Scientist: The target is bacteriochlorophyll 4-vinyl reductase from Gammaproteobacteria.

Target sequence: MNAPVASPPPNDGIARIGPNSVLQLVPLMDDVLGKEERDRLMQLSGMNELPADQGMMAETPAAALHQALRANHPVLAPALSNRAGERTADYIIKHRIPTAALRVMRHLPPWLSAPLLASVIEKHAWTFAGSGRFKVLSKSPLVFALYDNPVVRGEHSPEPICDWHSAVFQRLFSVIVDPNLRCVETHCCASGDDSCIFEIR

Starting minibinder: NEDEDFADFVRRALRSSGVPDGEIEKIVSDLQRAAARAGASLDDMSAYMKDKLANFSPEQREEVRRNPGAFLVEVLAHFF

Modelled complex:
């Protein structure tokens, strides 16, 4: 049975993010890049071993792994990050959303379930935002902002690159609200924008 | 409406939006189960709702009457 998402991590000066940012990506890296290359990228990221599958992990190595994947495998990284995001959303649905709450959201018409899901995501945003600041800018149309996103911190790209986050949002809304909903990142911290902006329509 | 409990508020809000009565009752039933799973009851949700409404201005109460869906989401998000 699914348990509620835990409270935000204690304020000990270490920024933290949910371990699914890593745990859902690593098996894909193994399959596509091979274990030697995955080990190399983990070591470059300061990560000597996989995080536990419960609780939170330090954000810096998690963010660095995503950044290292993009830097070393720019052609494959978007697809791997997208698939990791889908796996992360599936994990959330199966293990983090109580079954009864999921049934309520799926029974509600989309014009209610969408803003409700958005509010729930905002309440638990610390699991995927780390030290960044997540806001729901609008519930109709659905627009999300992630300021100072650690996962792309220090990166520079002419186009938005938050494929993991986009896929998480797209999968959550397409499974729970309406299978036709798609998520597009229209602005990105890595592109010099004030925040990463995600539109779900 | 000071005597309206949360379940009746949900029914009214959904009915005014054209949701069929059969579907409304499934939603209310699932809300009761979801509340119980979270350690709450529909009575707890009613108490929360009534406390929020009591602290609203007349203008805010009128907005809830005109657009009950937004307030419904606020109450549900508090408990979920």
């Amino acid at each position: 049975m699914n348990a509620p998402v835990a409270s935000p991590p204690p304020n000990d000066g270490i920024a933290r993010i949910g371990p699914n940012s890593v745990l859902q990506l690593v098996p894909l890296m193994d399959d596509v890049l091979g274990k030697e290359e995955r080990d190399r990228l983990m070591q470059l990221s300061g990560m000597n071993e996989l995080p536990a599958d419960q609780g939170m992990m330090a954000e810096t190595p998690a963010a660095a792994l995503h950044q290292a994947l993009r830097a070393n495998h720019p052609v494959l990284a978007p697809a791997l990050s997208n698939r990791a995001g889908e796996r992360t959303a599936d994990y959330i649905i199966k293990h983090r959303i109580p079954t009864a709450a999921l049934r309520v959201m799926r029974h509600l018409p989309p014009w209610l379930s969408a803003p409700l899901l958005a509010s729930v995501i905002e309440k638990h945003a610390w699991t995927f935002a780390g030290s960044g600041r997540f806001k729901v800018l609008s519930k109709s149309p659905l627009v999300f902002a992630l300021y100072d996103n650690p996962v792309v911190r220090g990166e520079h790209s002419p186009e938005p690159i938050c494929d993991w986050h986009s896929a998480v949002f797209q999968r959550l809304f397409s499974v729970i609200v309406d299978p036709n909903l798609r998520c597009v990142e229209t602005h990105c911290c890595a592109s010099g924008d004030d925040s990463c902006i995600f539109e779900i329509r | 409406n000071e005597d309206e409990d949360f379940a009746d508020f949900v029914r009214r809000a959904l009915r005014s939006s054209g949701v069929p009565d059969g579907e409304i009752e499934k939603i209310v039933s699932d809300l009761q189960r979801a509340a119980a799973r979270a350690g709450a009851s529909l009575d707890d949700m009613s108490a929360y709702m009534k406390d929020k409404l009591a602290n609203f201005s007349p203008e805010q109460r009128e907005e809830v009457r005109r657009n009950p869906g937004a307030f419904l989401v606020e109450v549900l998000a508090h408990f979920f």

All structures and binding effects here come from a predictive model, not from experiments.

What happens with G69M, in the binder's fifth helix?

Colleague: Gly69 grazes the target's Trp111 and Leu112. The mutation is predicted to impair binding. No reliable pose emerges, perhaps because methionine lacks room there. The start remains the incumbent, our best design so far.

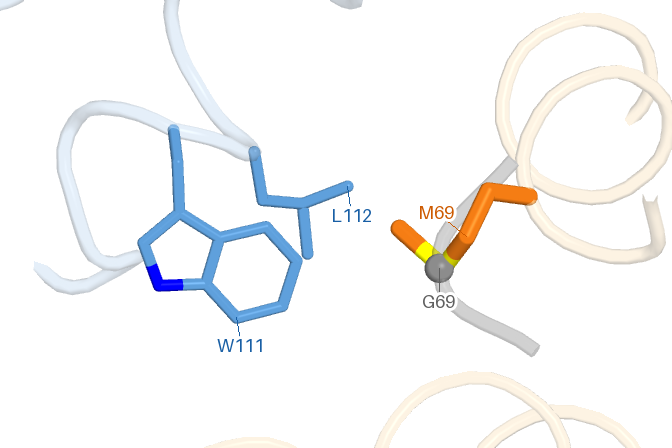
G69M beside target Trp111 and Leu112, with the old side chain gray, the new orange and target residues blue. These views use one predicted model apiece and draw its polar contacts as dashes; some don't hold up in repeat predictions, and the text doesn't count them.

Scientist: And Y48F/L76I?

Colleague: Tyr48, in helix 3, has no consistent target contact, while Leu76, in helix 5, rests on target Leu116. The pair underperforms in silico. The binder's placement becomes uncertain, and neither mutation can be blamed alone.

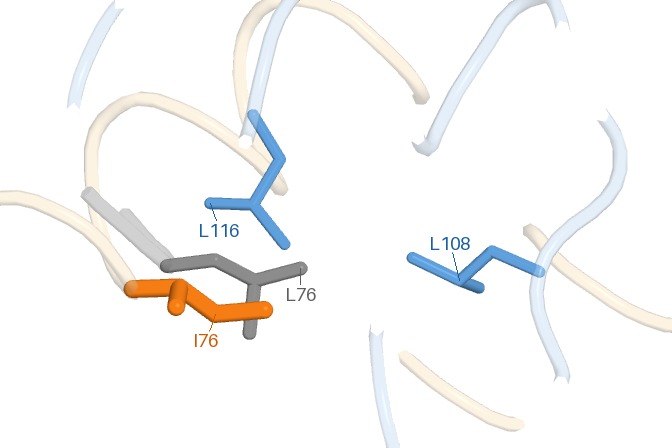
L76I with target Leu108 and Leu116.

Scientist: What about G69L/F80D?

Colleague: Besides Gly69, this replaces the terminal Phe80, which brushes target Ala101, Lys123 and His124. The calculation disfavors it and finds no dependable pose. Crowding at 69 would fit both substitutions there, though a charge near nonpolar target residues could also cost.

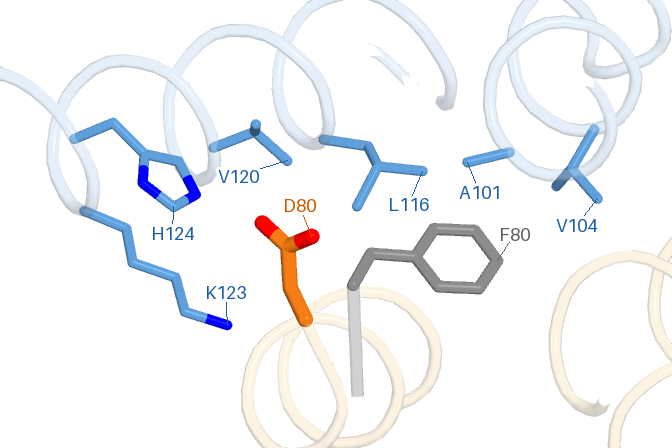
F80D, laid onto the earlier pose, with target Ala101, Val104, Leu116, Val120, Lys123 and His124.

Scientist: How does I27G fare?

Colleague: Ile27, in helix 2, lies against target His107 and Leu108. Glycine is predicted to impair binding, leaving the pose unresolved. It probably both removes hydrophobic packing and loosens the helix.

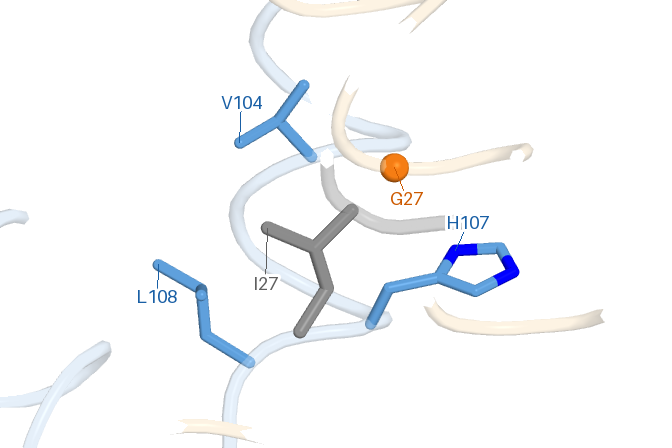
I27G with target Val104, His107 and Leu108.

Scientist: And R37Q, further along that helix?

Colleague: Arg37 only skims target Asn2. This variant outperforms the start by a wide margin in silico and becomes the incumbent. Gln37 hydrogen-bonds to the backbone of target Ala100, and binder Val73 takes over from Leu72 against target Leu112. A neutral amide likely suits the beginning of this target helix, where exposed backbone NH groups make a positive charge less welcome.

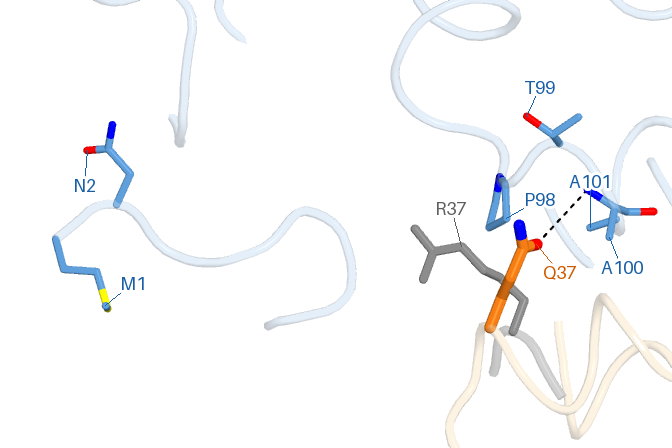
R37Q with target Asn2, Pro98, Thr99 and Ala100.

Scientist: What does A13V/R33E do on that background?

Colleague: Ala13, in helix 1, makes no lasting contact, and Arg33, in helix 2, sits near the like-charged target Arg103. The pair is favored by the calculation and carried forward. Val13 reaches target Trp111, while Glu33 meets target Ala100 and forms a salt bridge with Arg103. Binder Leu14 also gains target Pro109 and Gln37 bonds to target Thr99, though Asp30 loses its hydrogen bond to target His107. Turning repulsion into attraction and adding nonpolar contact could both help, but their shares are unknown.

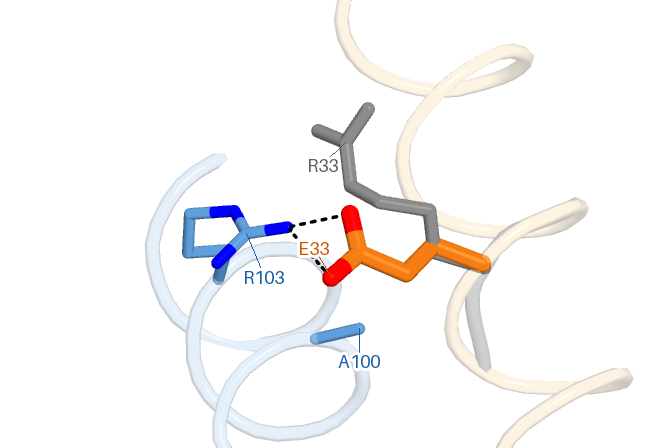
R33E with target Ala100 and Arg103.

Scientist: How about Q37W/L76V?

Colleague: Gln37 now touches target Pro98 and hydrogen-bonds to Thr99 and Ala100; Leu76 still meets target Leu116. Predicted binding is about the same, so the incumbent stays. Trp37 keeps only Pro98, Val76 retains Leu116, and binder Phe80 shifts from target Leu116 to Val120. The contacts don't explain why losing those hydrogen bonds is tolerated.

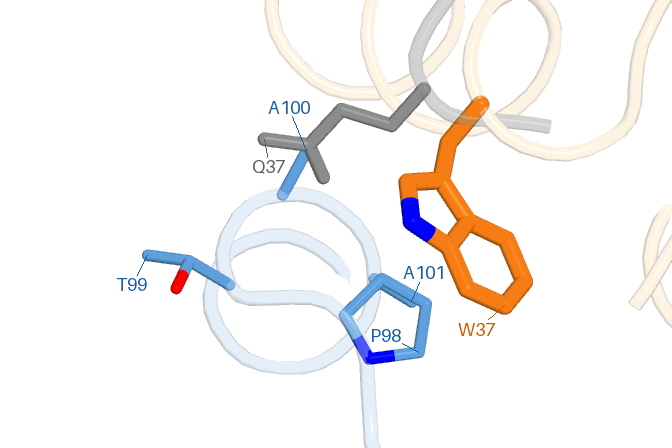
Q37W with target Pro98, Thr99, Ala100 and Ala101.

Scientist: And the round with S17I/F79Y?

Colleague: Ser17, in helix 1, leans on target Trp111. Phe79, in helix 5, lightly contacts target Met1, Asn2 and Lys123. The variant underperforms in silico. Ile17 adds target Pro109, Tyr79 grazes only Lys123, and binder Leu72 loses a regained contact with target Leu112. None of this clearly explains the decline.

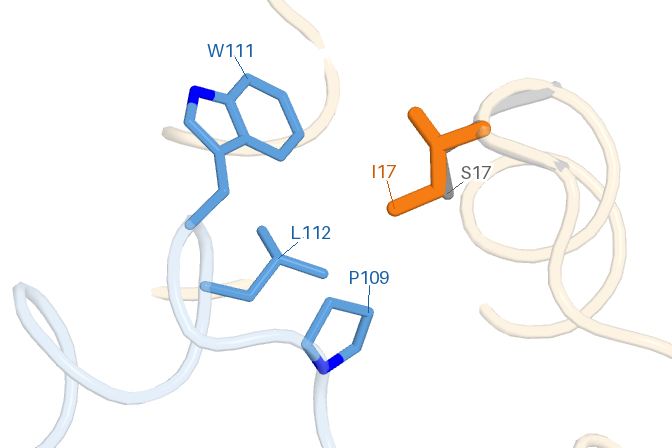
S17I with target Pro109, Trp111 and Leu112.

Scientist: What about S17L alone?

Colleague: It replaces the same serine against target Trp111, and the calculation disfavors it. Leu17 touches target Trp111 and Leu112, but binder Leu72 leaves Leu112 and Gln37 releases target Thr99. Together, these rounds suggest that position 17 prefers something small or polar, even though larger residues touch more.

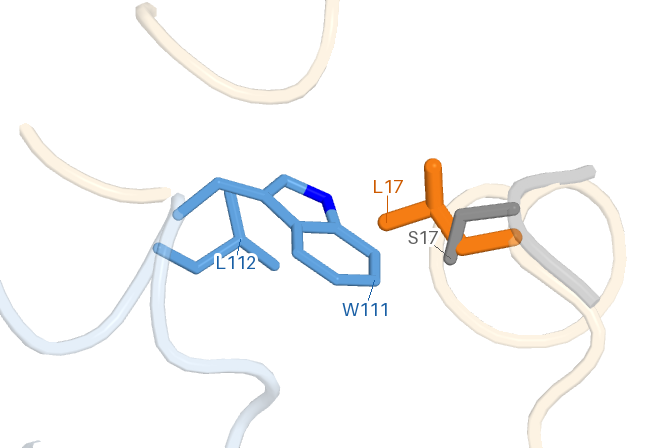
S17L with target Trp111 and Leu112.

Scientist: And H78S, in helix 5?

Colleague: His78 hydrogen-bonds through its backbone to target Lys123. The computed result is essentially a tie, and histidine stays. Ser78 scarcely reaches Lys123, and binder Gln37 loses target Thr99, so neither bond seems decisive.

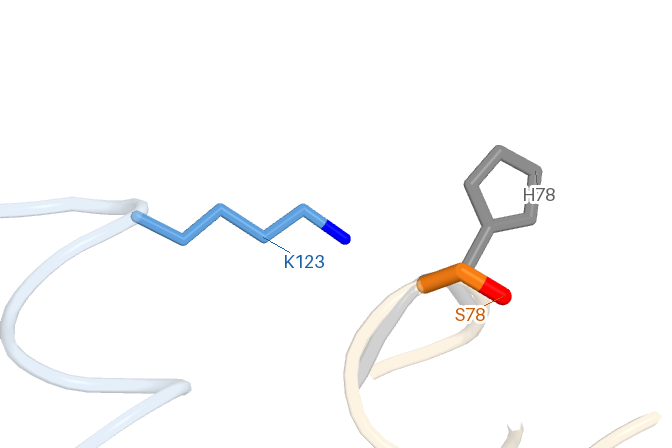
H78S with target Lys123.

Scientist: What comes of L14V/L76W?

Colleague: Leu14, in helix 1, covers target Leu108 and Pro109, and Leu76 sits on target Leu116. The calculation shows no clear preference, leaving the incumbent in place. Trp76 spreads across target Ala101, Val104, Met105, Leu116 and Val120, hydrogen-bonding to Ser119 and the Leu116 backbone. However, Val14 loses Pro109, binder Leu31 leaves target Val104, and binder Leu72 and Val73 leave target Leu112. Gains and losses may cancel.

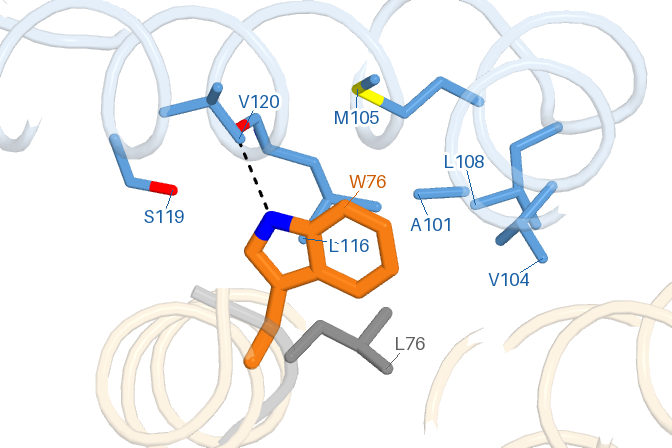
L76W with target Ala101, Val104, Met105, Leu116, Ser119 and Val120.

Scientist: How does F80L compare?

Colleague: In the incumbent, Phe80 nestles against target Met1, Ala101, Val104, Met105 and Leu116. Leucine performs about equally in silico and is not adopted. It keeps only Leu116, suggesting that the ring's wider reach is dispensable.

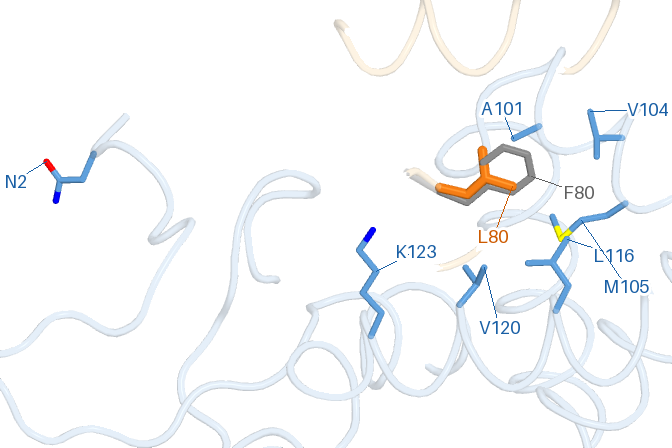
F80L with target Ala101, Val104, Met105 and Leu116.

Scientist: And V19M/L76I?

Colleague: Val19, in the loop after helix 1, touches target Pro109, and Leu76 touches target Leu116. This pair is predicted to improve binding and becomes the incumbent. Both new residues keep those partners, while binder Phe80 gains target Val120 and Leu72 loses target Leu112. A subtly better fit is plausible. L76I also appears in the disfavored Y48F pair, so its own contribution is unclear.

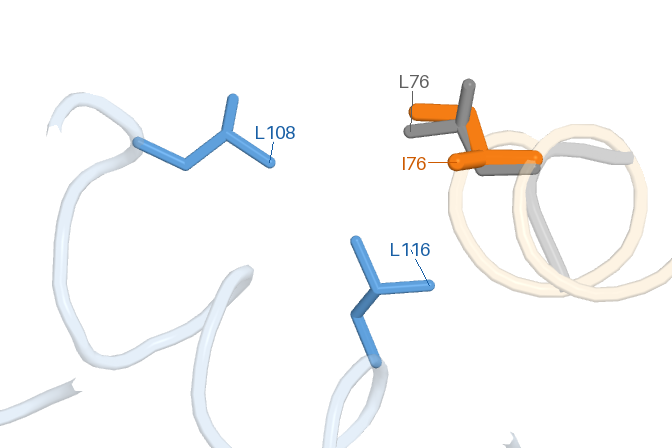
L76I with target Leu108 and Leu116.

Scientist: What does H78R do?

Colleague: His78 still makes its backbone bond to target Lys123. Predicted binding hardly changes, so the incumbent stands. Arg78 keeps that bond, and as with serine, side-chain identity appears to matter little.

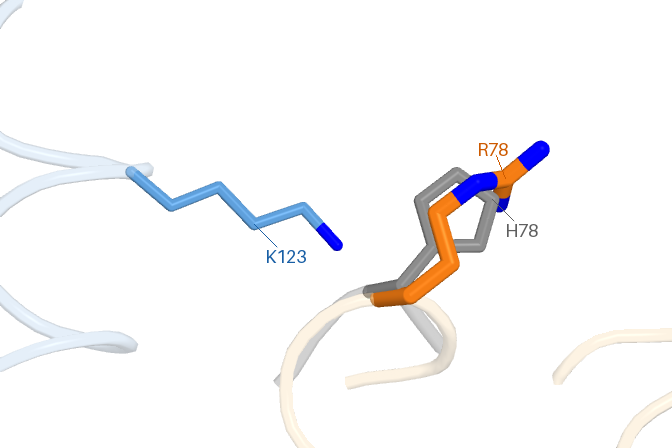
H78R with target Lys123.

Scientist: What about V73L/I76Y?

Colleague: Val73, in helix 5, fits against target Leu112, Pro115 and Leu116, and Ile76 shares Leu116. The pair is strongly disfavored by the calculation, with no trustworthy pose. Enlarging both may overcrowd this patch, although the tolerated tryptophan argues against size at 76 being the whole cause.

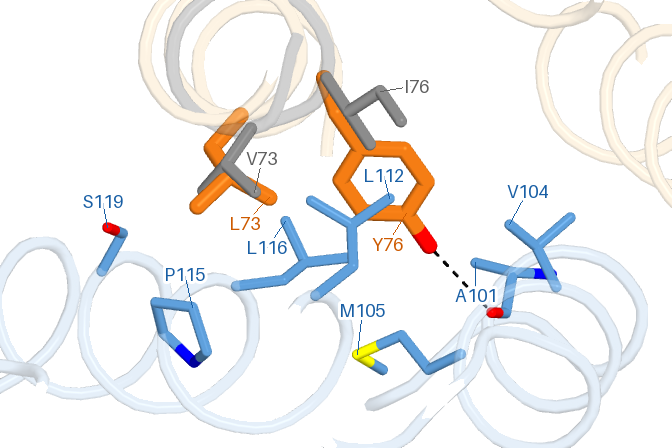
V73L/I76Y with target Val104, Leu112, Pro115 and Leu116.

Scientist: And A34Y/V73Y?

Colleague: Ala34, in helix 2, lies against target Ala100 and Ala101, and Val73 occupies the patch just described. The variant underperforms badly in silico. Both tyrosines keep those contacts, with Tyr34 adding a hydrogen bond to target Asn2 and Tyr73 reaching target Lys139. Despite some extra packing elsewhere, binder Ser17 loses target Trp111, and Ala77 and His78 lose their backbone bonds to target Lys123. Either ring might wedge the binder out of position.

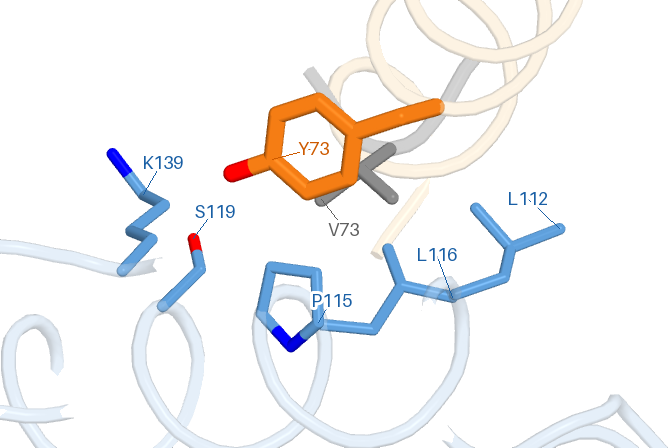
V73Y with target Leu112, Pro115, Leu116 and Lys139.

Scientist: Which design ranks best overall?

Colleague: The one carrying A13V/V19M/R33E/R37Q/L76I, which is predicted to bind far better than the start, with a confidently modelled interface.

Final sequence: NEDEDFADFVRRVLRSSGMPDGEIEKIVSDLQEAAAQAGASLDDMSAYMKDKLANFSPEQREEVRRNPGAFLVEVIAHFF

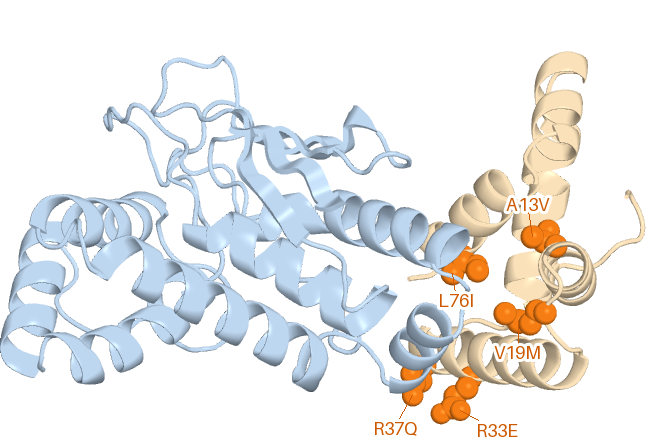
The final complex, target pale blue and binder pale orange, with side chains that differ from the start as orange spheres.

Scientist: So what does this target want from a binder?

Colleague: The predictions favor hydrophobic coverage of its helices and the loop between them. Binder Val13, Leu14 and Met19 cover target Trp111, Leu108 and Pro109. Binder Ile27 and Leu31 meet target His107, Leu108 and Val104, while binder Val73, Ile76 and Phe80 gather around target Leu116. For polar contacts, they favor acidic residues at binder positions 30 and 33 facing target Arg103, and above all glutamine in place of arginine at 37, beside target Thr99 and Ala100.

They lean toward small residues at binder positions 17 and 69 and, on evidence from paired mutations only, alanine at 34 and valine at 73. Positions 76, 78 and 80 appear more tolerant. Avoid stripping the side chain from 27, placing positive charge beside target Arg103, or adding bulk merely to gain contacts.